# Reading a Nanobody Interface Against a HicA Family Toxin

The target is a HicA family toxin from a type II toxin-antitoxin system, from uncultured Fenollaria sp. The binder is a nanobody, and residues are numbered sequentially along each chain.

Target sequence: MSKKDKLIKKLRNQPNGMSPEEMEQILVYIGYEFRNQVGSHRHFVRIVNGRQHRFDLLMNKNPVKRYLVDDLLEIIEGE

Starting binder sequence: DVQLVESGGGLVQPGGSLRLSCAASGRTISGYTMGWFRQAPGKEREFVVAISGYGNPNDAVSLEGRFTISRDNAKNTVYLQINSLRPEDTAVYYCASRPRYLGGRREEPDGYDYWGQGTLVTVSS

Predicted structure:
Amino acid sequence: MSKKDKLIKKLRNQPNGMSPEEMEQILVYIGYEFRNQVGSHRHFVRIVNGRQHRFDLLMNKNPVKRYLVDDLLEIIEGE
Amino acid sequence: DVQLVESGGGLVQPGGSLRLSCAASGRTISGYTMGWFRQAPGKEREFVVAISGYGNPNDAVSLEGRFTISRDNAKNTVYLQINSLRPEDTAVYYCASRPRYLGGRREEPDGYDYWGQGTLVTVSS
């Protein structure tokens, strides 16, 4: 099982225990690129079929707020 | 395009309850995060609660447990149950939907792309 697969499995099975760094690793694994940071918010972008998909990750809470996990799961499961 | 229409607002006594509805048209709400915001006179629009398109109902309750969001995808409708109403809950309540591929900013108004016109809730003193 790849490091990517292990992290995504953790996202599904331990949604309340995700660190900001683990979330960022998943974003990069699924094709997001870091764009910029404003305060504690890191902004990520990927292009899918000519459309910009954005993710705004708050870096100063560990574990991350649950809605950030839910947002990432919605993105992954909608693919 | 999605159109959102809120209803169910009105005048209530302190300690009372209301159930607000948000009827969506133009597209299914299934799979989209939906949220409720409110705006009291002279104040900025503030986040109340949201429910993910992922379908986890545990996201659906505010920190104090007084506000509960729910969804009925078959009716293309979102609900807000407001309990133990207080005069400070007086506001226009807005339903909103998020873009499907937007992450983060769930509690911020600029994280939502479609908005209803609002329904007024007035809690008498």
């Amino acid at each position: 099982m790849s490091k990517k697969d292990k992290l995504i499995k953790k996202l599904r099975n331990q949604p309340n225990g995700m660190s900001p760094e683990e979330m960022e690793q998943i974003l990069v694994y699924i094709g997001y690129e870091f764009r910029n940071q404003v305060g504690s918010h890191r902004h990520f972008v990927r292009i899918v079929n000519g459309r910009q998909h954005r993710f705004d990750l708050l870096m100063n809470k560990n574990p991350v707020k649950r809605y950030l996990v839910d947002d990432l799961l919605e993105i992954i499961e909608g693919e | 395009d999605v159109q959102l229409v809120e209803s169910g607002g009105g005048l209530v006594q302190p300690g009372g309850s209301l159930r607000l509805s948000c009827a969506a048209s133009g597209r299914t709400i299934s799979g989209y995060t939906m949220g409720w915001f409110r705006q009291a006179p002279g104040k900025e629009r503030e986040f109340v609660v949201a429910i993910s398109g992922y379908g986890n109902p545990n996201d659906a309750v505010s920190l104090e447990g007084r506000f509960t969001i729910s969804r009925d995808n078959a009716k293309n409708t979102v609900y807000l149950q407001i309990n133990s109403l207080r005069p400070e809950d007086t506001a226009v309540y807005y339903c909103a939907s998020r873009p499907r591929y937007l992450g983060g900013r769930r509690e911020e108004p600029d994280g939502y792309d479609y908005w209803g016109q609002g329904t007024l809730v007035t809690v008498s003193s």

All structures and binding outcomes below come from computer models; none has been measured in a laboratory.

## Trial 1: G to S at position 104

Say we engineer G to S at position 104 into the binder. Gain, loss, or no real change in binding?

Prediction: Loss, and a large one. The starting design remains the parent. G104 sits in CDR3, where its backbone hydrogen-bonds to the target's D71. With S104, the model finds no placement it can trust, so there are no new contacts to read. Serine is only slightly larger than glycine, so the likely inference is that this spot has very little room for a side chain.

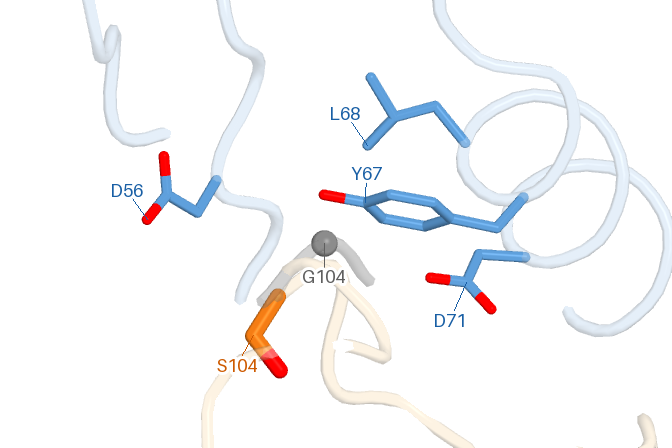
The binder's substitution G to S at position 104, with the old side chain gray, the new one orange and target residues D56, Y67, L68 and D71 blue, the variant laid onto the earlier design's pose. Throughout, dashed lines are the polar contacts of just the one model drawn; some don't hold up in repeat predictions, and the text doesn't count them.

## Trial 2: R to K at position 106

Might the variant with R to K at position 106 be expected to bind the target more poorly?

Prediction: Yes, much poorer binding is expected, and the parent is unchanged. In CDR3, the parent's R106 lies against the ring of the target's Y67. K106 yields no reliable modelled pose. Lysine keeps the positive charge, so charge alone does not seem to be enough here. A reasonable inference is that arginine's broad, flat end group suits the aromatic ring better than lysine's slim amine.

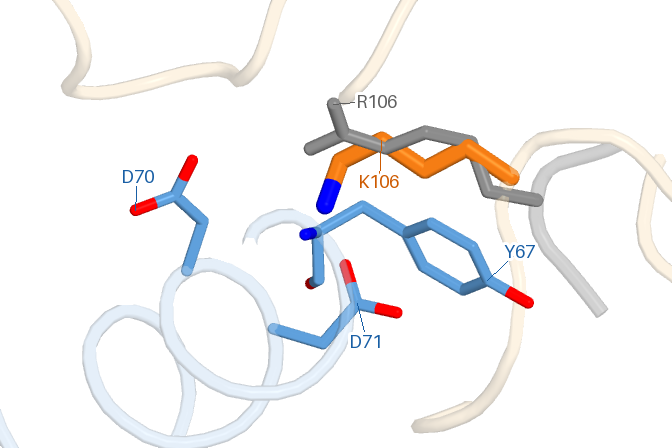
The binder's substitution R to K at position 106, with target residues Y67, D70 and D71, the variant laid onto the earlier design's pose.

## Trial 3: G to S at position 53 and L to N at position 102

True or false: with G to S at position 53 and L to N at position 102, the binder no longer binds the target as well as the parent.

Prediction: False; it is predicted to bind better, and this double variant becomes the new parent. In CDR2, the backbone of G53 hydrogen-bonds to the target's E74. S53 keeps that bond, and its side chain adds another to the same residue. In CDR3, L102 rests against the target's R54, whereas the side chain of N102 hydrogen-bonds to R54's backbone. Both changes put polar groups where the target offers polar partners, which may be why the pair helps. The two were made together, so neither can claim the gain alone.

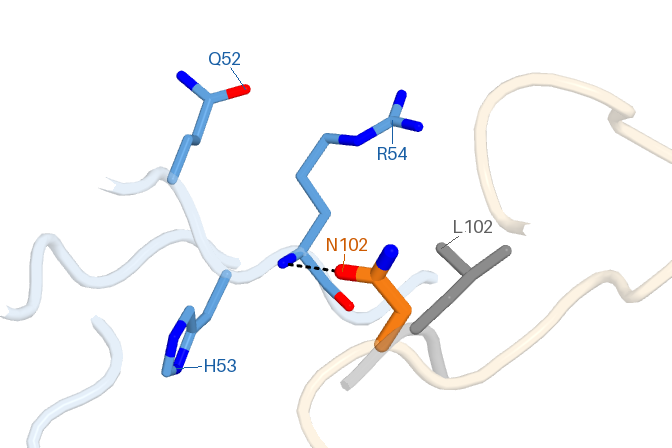
The binder's substitution L to N at position 102, with target residues Q52, H53 and R54.

## Trial 4: G to R at position 104

Is G to R at position 104 an upgrade?

Prediction: No, a big downgrade in predicted binding, so the parent stays. The backbone of G104 still bonds to the target's D71 in the parent. R104 could in principle offer its positive charge to that acid, yet the model gives no dependable pose. Serine failed here as well, so the two results together suggest that the position resists side chains of any size, and that a favorable charge does not make up for the bulk.

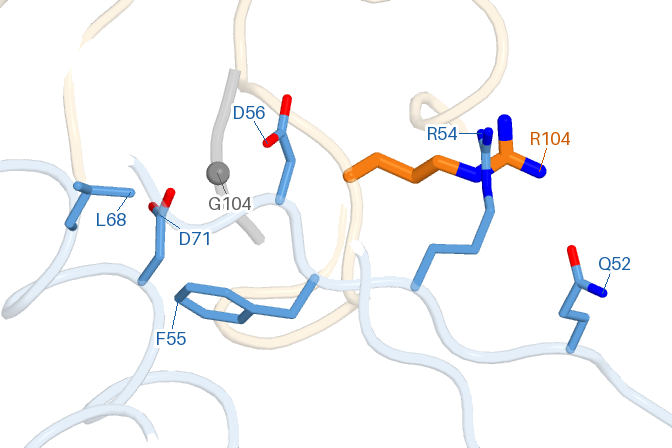
The binder's substitution G to R at position 104, with target residues Q52, R54, F55, D56, L68 and D71, the variant laid onto the earlier design's pose.

## Trial 5: N to Y at position 56

Say we engineer N to Y at position 56 into the binder. Gain, loss, or no real change in binding?

Prediction: Loss, again a large one, and the parent is kept. N56 is a CDR2 residue that touches the target's R66 and hydrogen-bonds to its D70. Y56 leaves the model without a trustworthy pose. Tyrosine can also form hydrogen bonds, so polarity is not the obvious problem. Its much larger ring may simply not fit where the compact asparagine did.

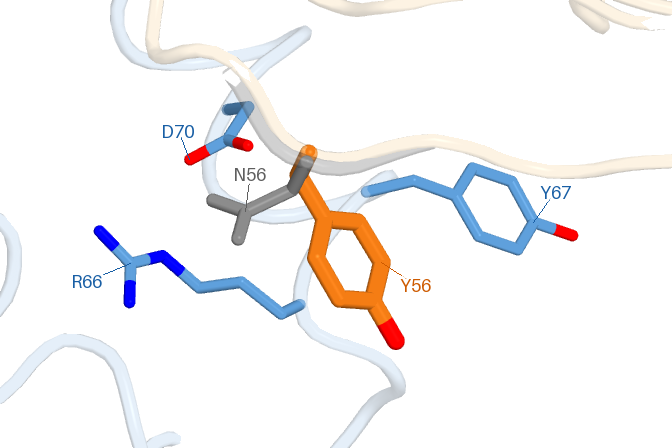
The binder's substitution N to Y at position 56, with target residues R66, Y67 and D70, the variant laid onto the earlier design's pose.

## Trial 6: Y to D at position 54 and R to V at position 106

Might the variant with Y to D at position 54 and R to V at position 106 be expected to bind the target more poorly?

Prediction: Yes, far poorer binding is expected, and the parent holds. In CDR2, Y54 lies over the target's D70 and L73. In CDR3, R106 covers Y67 and forms a salt bridge with D71. Neither replacement has a modelled position worth trusting. D54 would bring negative charge to an acidic stretch of the target, while V106 gives up a positive one, so both changes plausibly hurt. This trial cannot say how much each contributes.

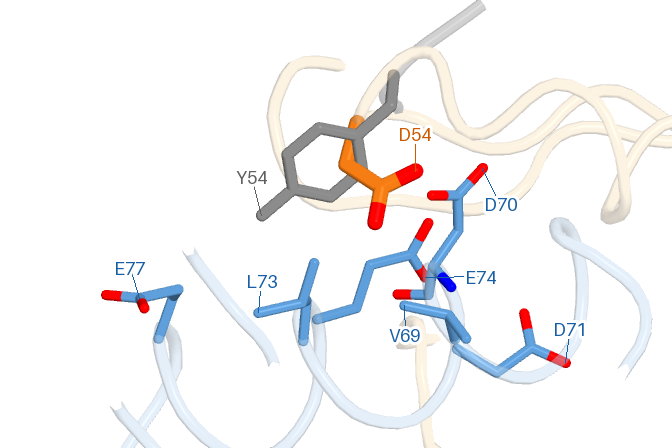
The binder's substitution Y to D at position 54, with target residues V69, D70, D71, L73, E74 and E77, the variant laid onto the earlier design's pose.

## Trial 7: G to R at position 103

True or false: with G to R at position 103, the binder no longer binds the target as well as the parent.

Prediction: False; it is expected to bind about as well. That is no improvement, so the parent carries on. In CDR3, the backbone of G103 pairs with the backbones of the target's R54 and D56, and R103 keeps both bonds. Its long side chain adds salt bridges to D71 and E74 and lies against F55 and I75. Elsewhere, the binder's R98 loses its salt bridge with E74, and Y101 loses a backbone hydrogen bond to the target's Y32. The new contacts may be offset by those losses.

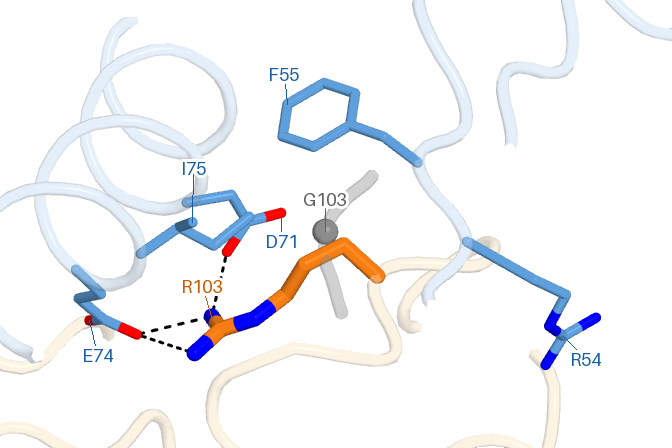
The binder's substitution G to R at position 103, with target residues R54, F55, D71, E74 and I75.

## Trial 8: Y to F at position 54 and N to Y at position 102

Is the pair Y to F at position 54 and N to Y at position 102 an upgrade?

Prediction: No, a downgrade in predicted binding, and the parent remains. In CDR2, F54 still lies against the target's L73, but it trades D70 for E74. In CDR3, N102 gives up its hydrogen bond to R54's backbone, and Y102 makes only slight contact with R54 and D71. The binder's T33 and S52 also lose hydrogen bonds to E74 and D70. Fewer polar links to a polar surface would fit the result, though the trial does not separate the two substitutions.

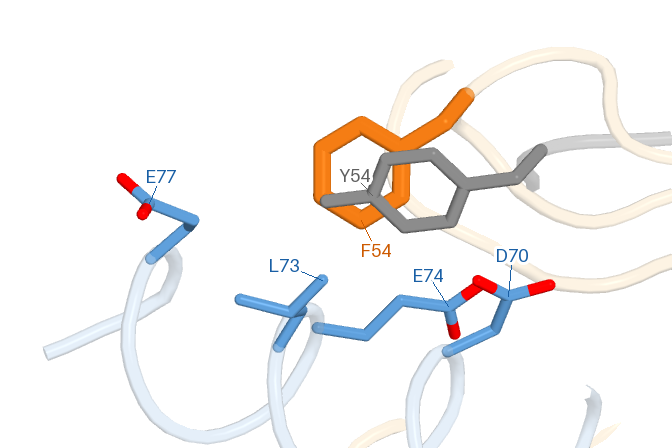
The binder's substitution Y to F at position 54, with target residues D70, L73, E74 and E77.

## Trial 9: R to W at position 106

Say we engineer R to W at position 106 into the binder. Gain, loss, or no real change in binding?

Prediction: Loss, and a large one; the parent does not change. R106 covers the target's Y67 and forms a salt bridge with D71. W106 has a flat aromatic surface that might suit Y67, yet no convincing pose emerges. Tryptophan carries no charge to answer D71. Since lysine, which does carry one, also failed, the inference is that this position needs arginine's flat shape and positive charge together.

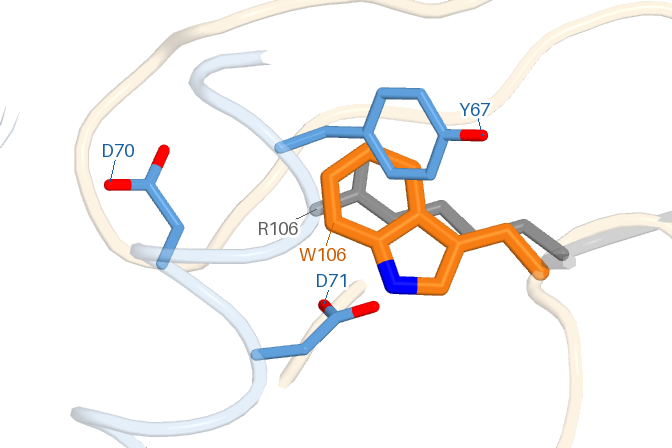
The binder's substitution R to W at position 106, with target residues Y67, D70 and D71, the variant laid onto the earlier design's pose.

## Trial 10: Y to Q at position 101

Might the variant with Y to Q at position 101 be expected to bind the target more poorly?

Prediction: Yes, poorer binding is expected, so the parent is retained. Y101, in CDR3, lies against the target's R51 and H53, and its backbone hydrogen-bonds to the target's Y32. Q101 still touches H53 and gains a backbone pairing with R54, but the contacts with R51 and Y32 disappear. Glutamine has no aromatic ring, and losing that broad surface beside R51 and H53 is a likely reason for the drop.

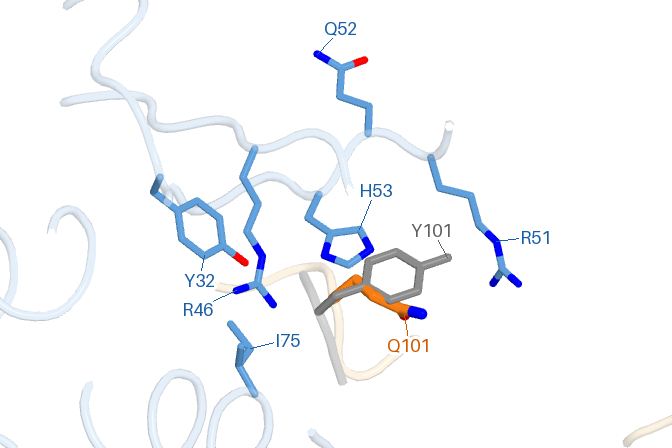
The binder's substitution Y to Q at position 101, with target residues Y32, R46, R51, Q52, H53 and I75.

## Trial 11: S to Y at position 53 and N to D at position 58

True or false: with S to Y at position 53 and N to D at position 58, the binder no longer binds the target as well as the parent.

Prediction: True, it is expected to bind far less well, and the parent stays in place. Both positions are in CDR2. S53 hydrogen-bonds to the target's E74 through backbone and side chain alike; Y53 only grazes that residue. N58 hardly meets the target's Y67, while D58 sits firmly against it. The whole modelled pose also shifts. Tyrosine's bulk may be what costs the compact serine's bonds, but the pair was not split, so the blame cannot be assigned.

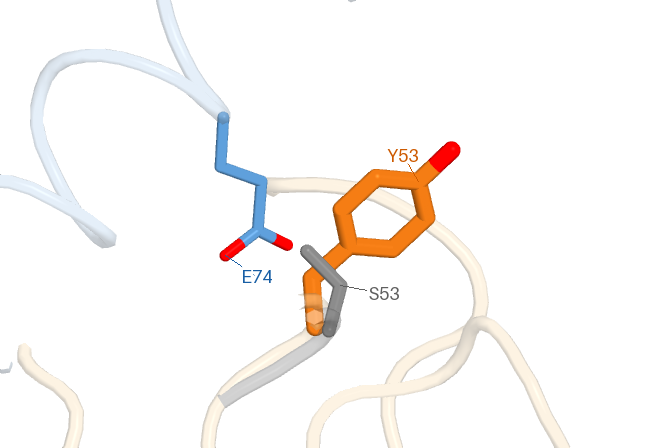
The binder's substitution S to Y at position 53, with target residue E74.

## Trial 12: R to V at position 106

Is R to V at position 106 an upgrade?

Prediction: No, a big downgrade in predicted binding; the parent is untouched. R106 again starts out against the target's Y67 and in a salt bridge with D71, and V106 has no modelled pose to rely on. Valine is small and uncharged, so it probably can supply neither contact. This also clarifies the earlier double variant with D54: V106 alone is enough for a large predicted loss, while the effect of D54 remains unknown.

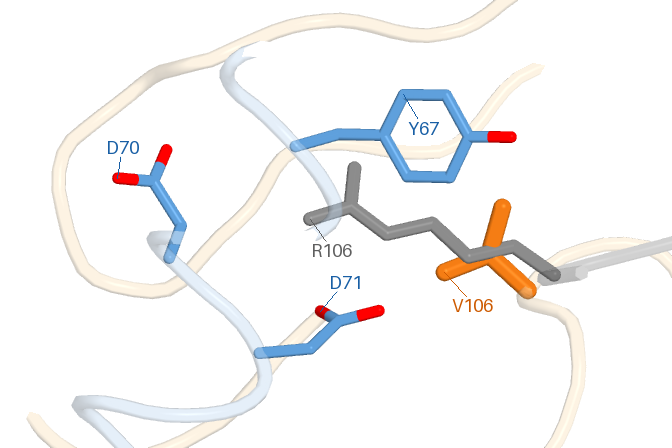
The binder's substitution R to V at position 106, with target residues Y67, D70 and D71, the variant laid onto the earlier design's pose.

## Trial 13: D to L at position 110

Say we engineer D to L at position 110 into the binder. Gain, loss, or no real change in binding?

Prediction: Loss, a large one, and the parent survives. D110 lies in CDR3 at the edge of the interface, only just reaching the target's R54. L110 has no lasting contact with the target, and the modelled pose shifts. A negative charge near R54 is favorable and leucine removes it, which may contribute. Such a slight contact does not fully explain so large a drop.

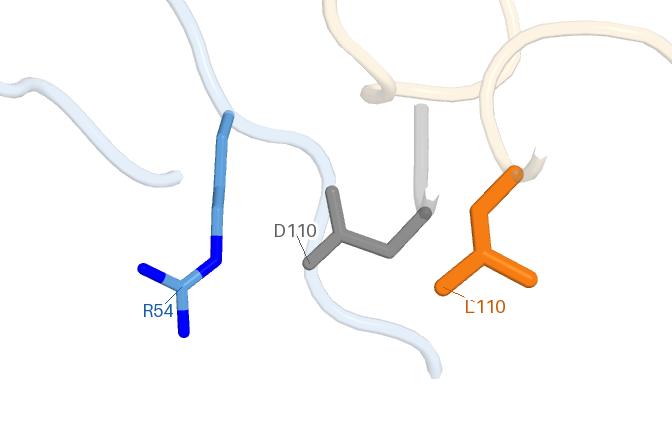
The binder's substitution D to L at position 110, with target residue R54.

## Trial 14: R to G at position 105

Might the variant with R to G at position 105 be expected to bind the target more poorly?

Prediction: No; it is expected to bind better, and it becomes the new parent. In CDR3, R105 has only a marginal contact with the target's D56, and G105 has much the same. Other contacts are actually lost, including R98's salt bridge with E74 and a backbone hydrogen bond from T33 to E74. The contacts therefore do not explain the gain. They show only that the arginine was doing little at this position in the parent.

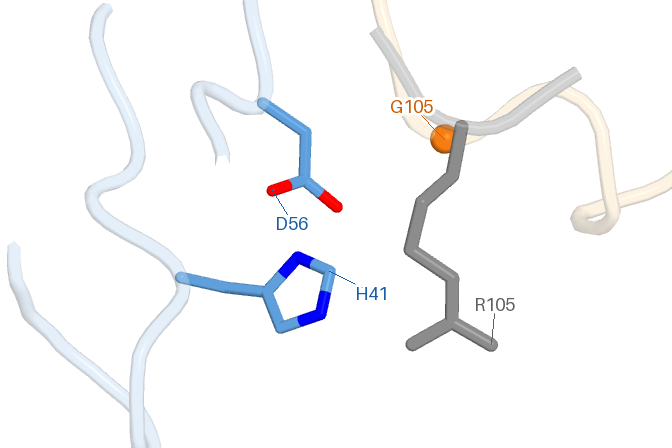
The binder's substitution R to G at position 105, with target residues H41 and D56.

## Trial 15: G to D at position 31

True or false: with G to D at position 31, the binder no longer binds the target as well as the parent.

Prediction: False; it is predicted to bind better, and it takes over as the parent. G31, in CDR1, skims the target's E74, while D31 has no steady contact with the target at all. Nothing in the contacts accounts for the improvement, and a negative charge near E74 would not be an obvious choice. The result is best remembered as a prediction without a visible cause.

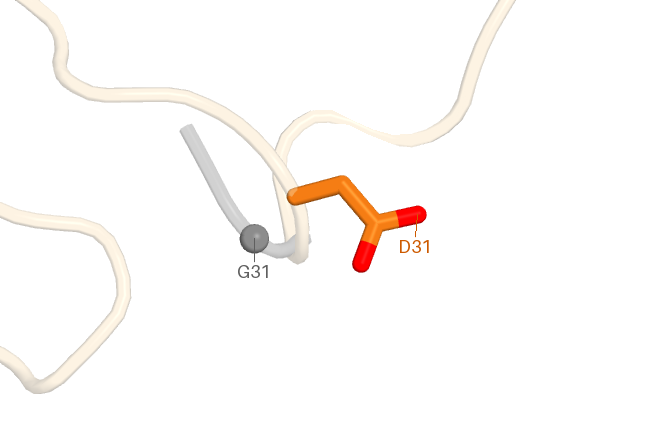
The binder's substitution G to D at position 31, the old binder laid onto the new pose, with no target residue close enough to be drawn.

## Trial 16: N to Q at position 102

Is N to Q at position 102 an upgrade?

Prediction: No, more of a sidegrade: predicted binding is about the same, and the parent is kept. The side chain of N102 hydrogen-bonds to the backbone of the target's R54 and rests against that residue. Q102 does both and also bonds to Q52's backbone. Asparagine and glutamine share the same amide group, which probably explains why they are interchangeable here. The extra bond brings no clear predicted benefit.

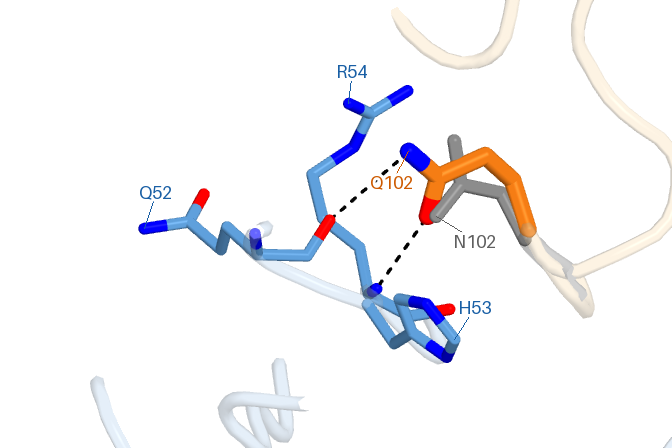
The binder's substitution N to Q at position 102, with target residues Q52, H53 and R54.

## Trial 17: Y to F at position 101 and G to I at position 103

Say we engineer Y to F at position 101 and G to I at position 103 into the binder. Gain, loss, or no real change in binding?

Prediction: Loss, and a large one, so the parent stands. Both residues are in CDR3. F101 keeps its contact with the target's H53 but not with R51. I103 preserves the backbone pairing with R54 and D56 and adds contact with F55 and D71. Yet the modelled pose shifts, and R98 loses its salt bridge with D71. Losing that pairing of opposite charges may matter more than the added greasy surface. The trial cannot tell which substitution causes the shift.

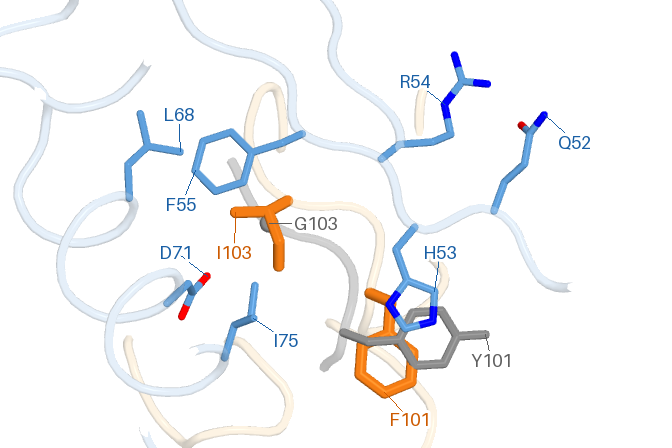
The binder's substitutions Y to F at position 101 and G to I at position 103, with target residues Q52, H53, R54, F55, L68, D71 and I75.

## Trial 18: G to E at position 103

Might the variant with G to E at position 103 be expected to bind the target more poorly?

Prediction: Yes, far poorer binding is expected, and the parent is not replaced. G103 pairs through its backbone with the target's R54 and D56. E103 keeps a backbone bond to R54 but loses the one to D56, even as its side chain forms a salt bridge with R51. The pose shifts, and CDR2 contacts with E74 are lost. Glutamate's negative charge is a poor match for nearby acids such as D56, a plausible reason why it fares worse than arginine did here.

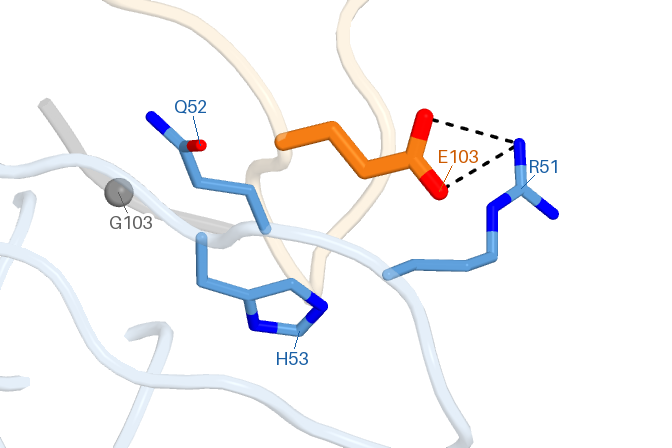
The binder's substitution G to E at position 103, the old binder laid onto the new pose, with target residues R51, Q52 and H53.

## The best design and what this target wants

The overall best is the parent established by G to D at position 31. It also carries S53, N102 and G105, and is predicted to bind far better than the starting design.

Final binder sequence: DVQLVESGGGLVQPGGSLRLSCAASGRTISDYTMGWFRQAPGKEREFVVAISSYGNPNDAVSLEGRFTISRDNAKNTVYLQINSLRPEDTAVYYCASRPRYNGGGREEPDGYDYWGQGTLVTVSS

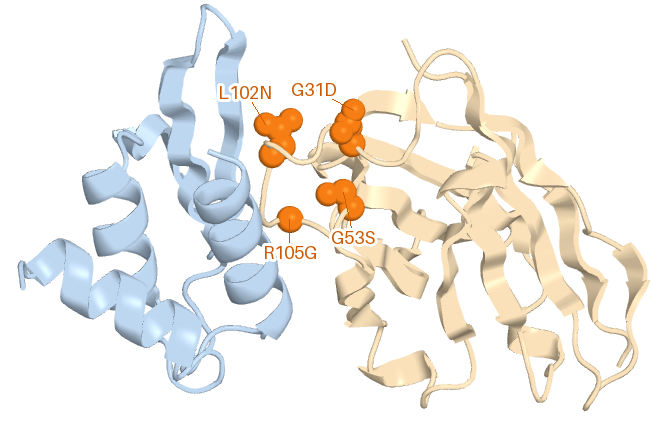
The whole final complex, with the target pale blue, the binder pale orange and the side chains that differ from the start shown as orange spheres.

The predictions favor a binder that answers the target's acidic patch, D70, D71 and E74, with positive charge and hydrogen bonds. R106 is the clearest case: it meets Y67 and D71, and lysine, tryptophan and valine all fail in its place. R98 adds a salt bridge with D71. In CDR2, S52 and N56 hydrogen-bond to E74 in the final model; at position 56, bulky tyrosine is disfavored.

Position 104 should stay glycine, since both serine and arginine are predicted to be very costly. Position 103 tolerates arginine but not glutamate; isoleucine was tried only alongside F101, so its own effect is open. Glycine at 105 is favored over arginine, for reasons the contacts do not show.

Along the target's strand from R51 to D56, position 101 favors tyrosine over glutamine, while phenylalanine was never tested alone. Position 102 suits a side chain with an amide, either asparagine or glutamine, that can reach R54's backbone. D110 is worth keeping despite its slight contact.

Some lessons stay tentative. S53 arrived together with N102, and Y53 failed together with D58, so a small polar residue at 53 is a reasonable choice rather than an established need. Y54 was changed only in pairs. D31 is favored without a visible reason. Above all, the predictions advise against adding bulk at tight positions, placing negative charge beside the target's acids, or judging a substitution by its new contacts alone: E103 gained a salt bridge and still fared far worse.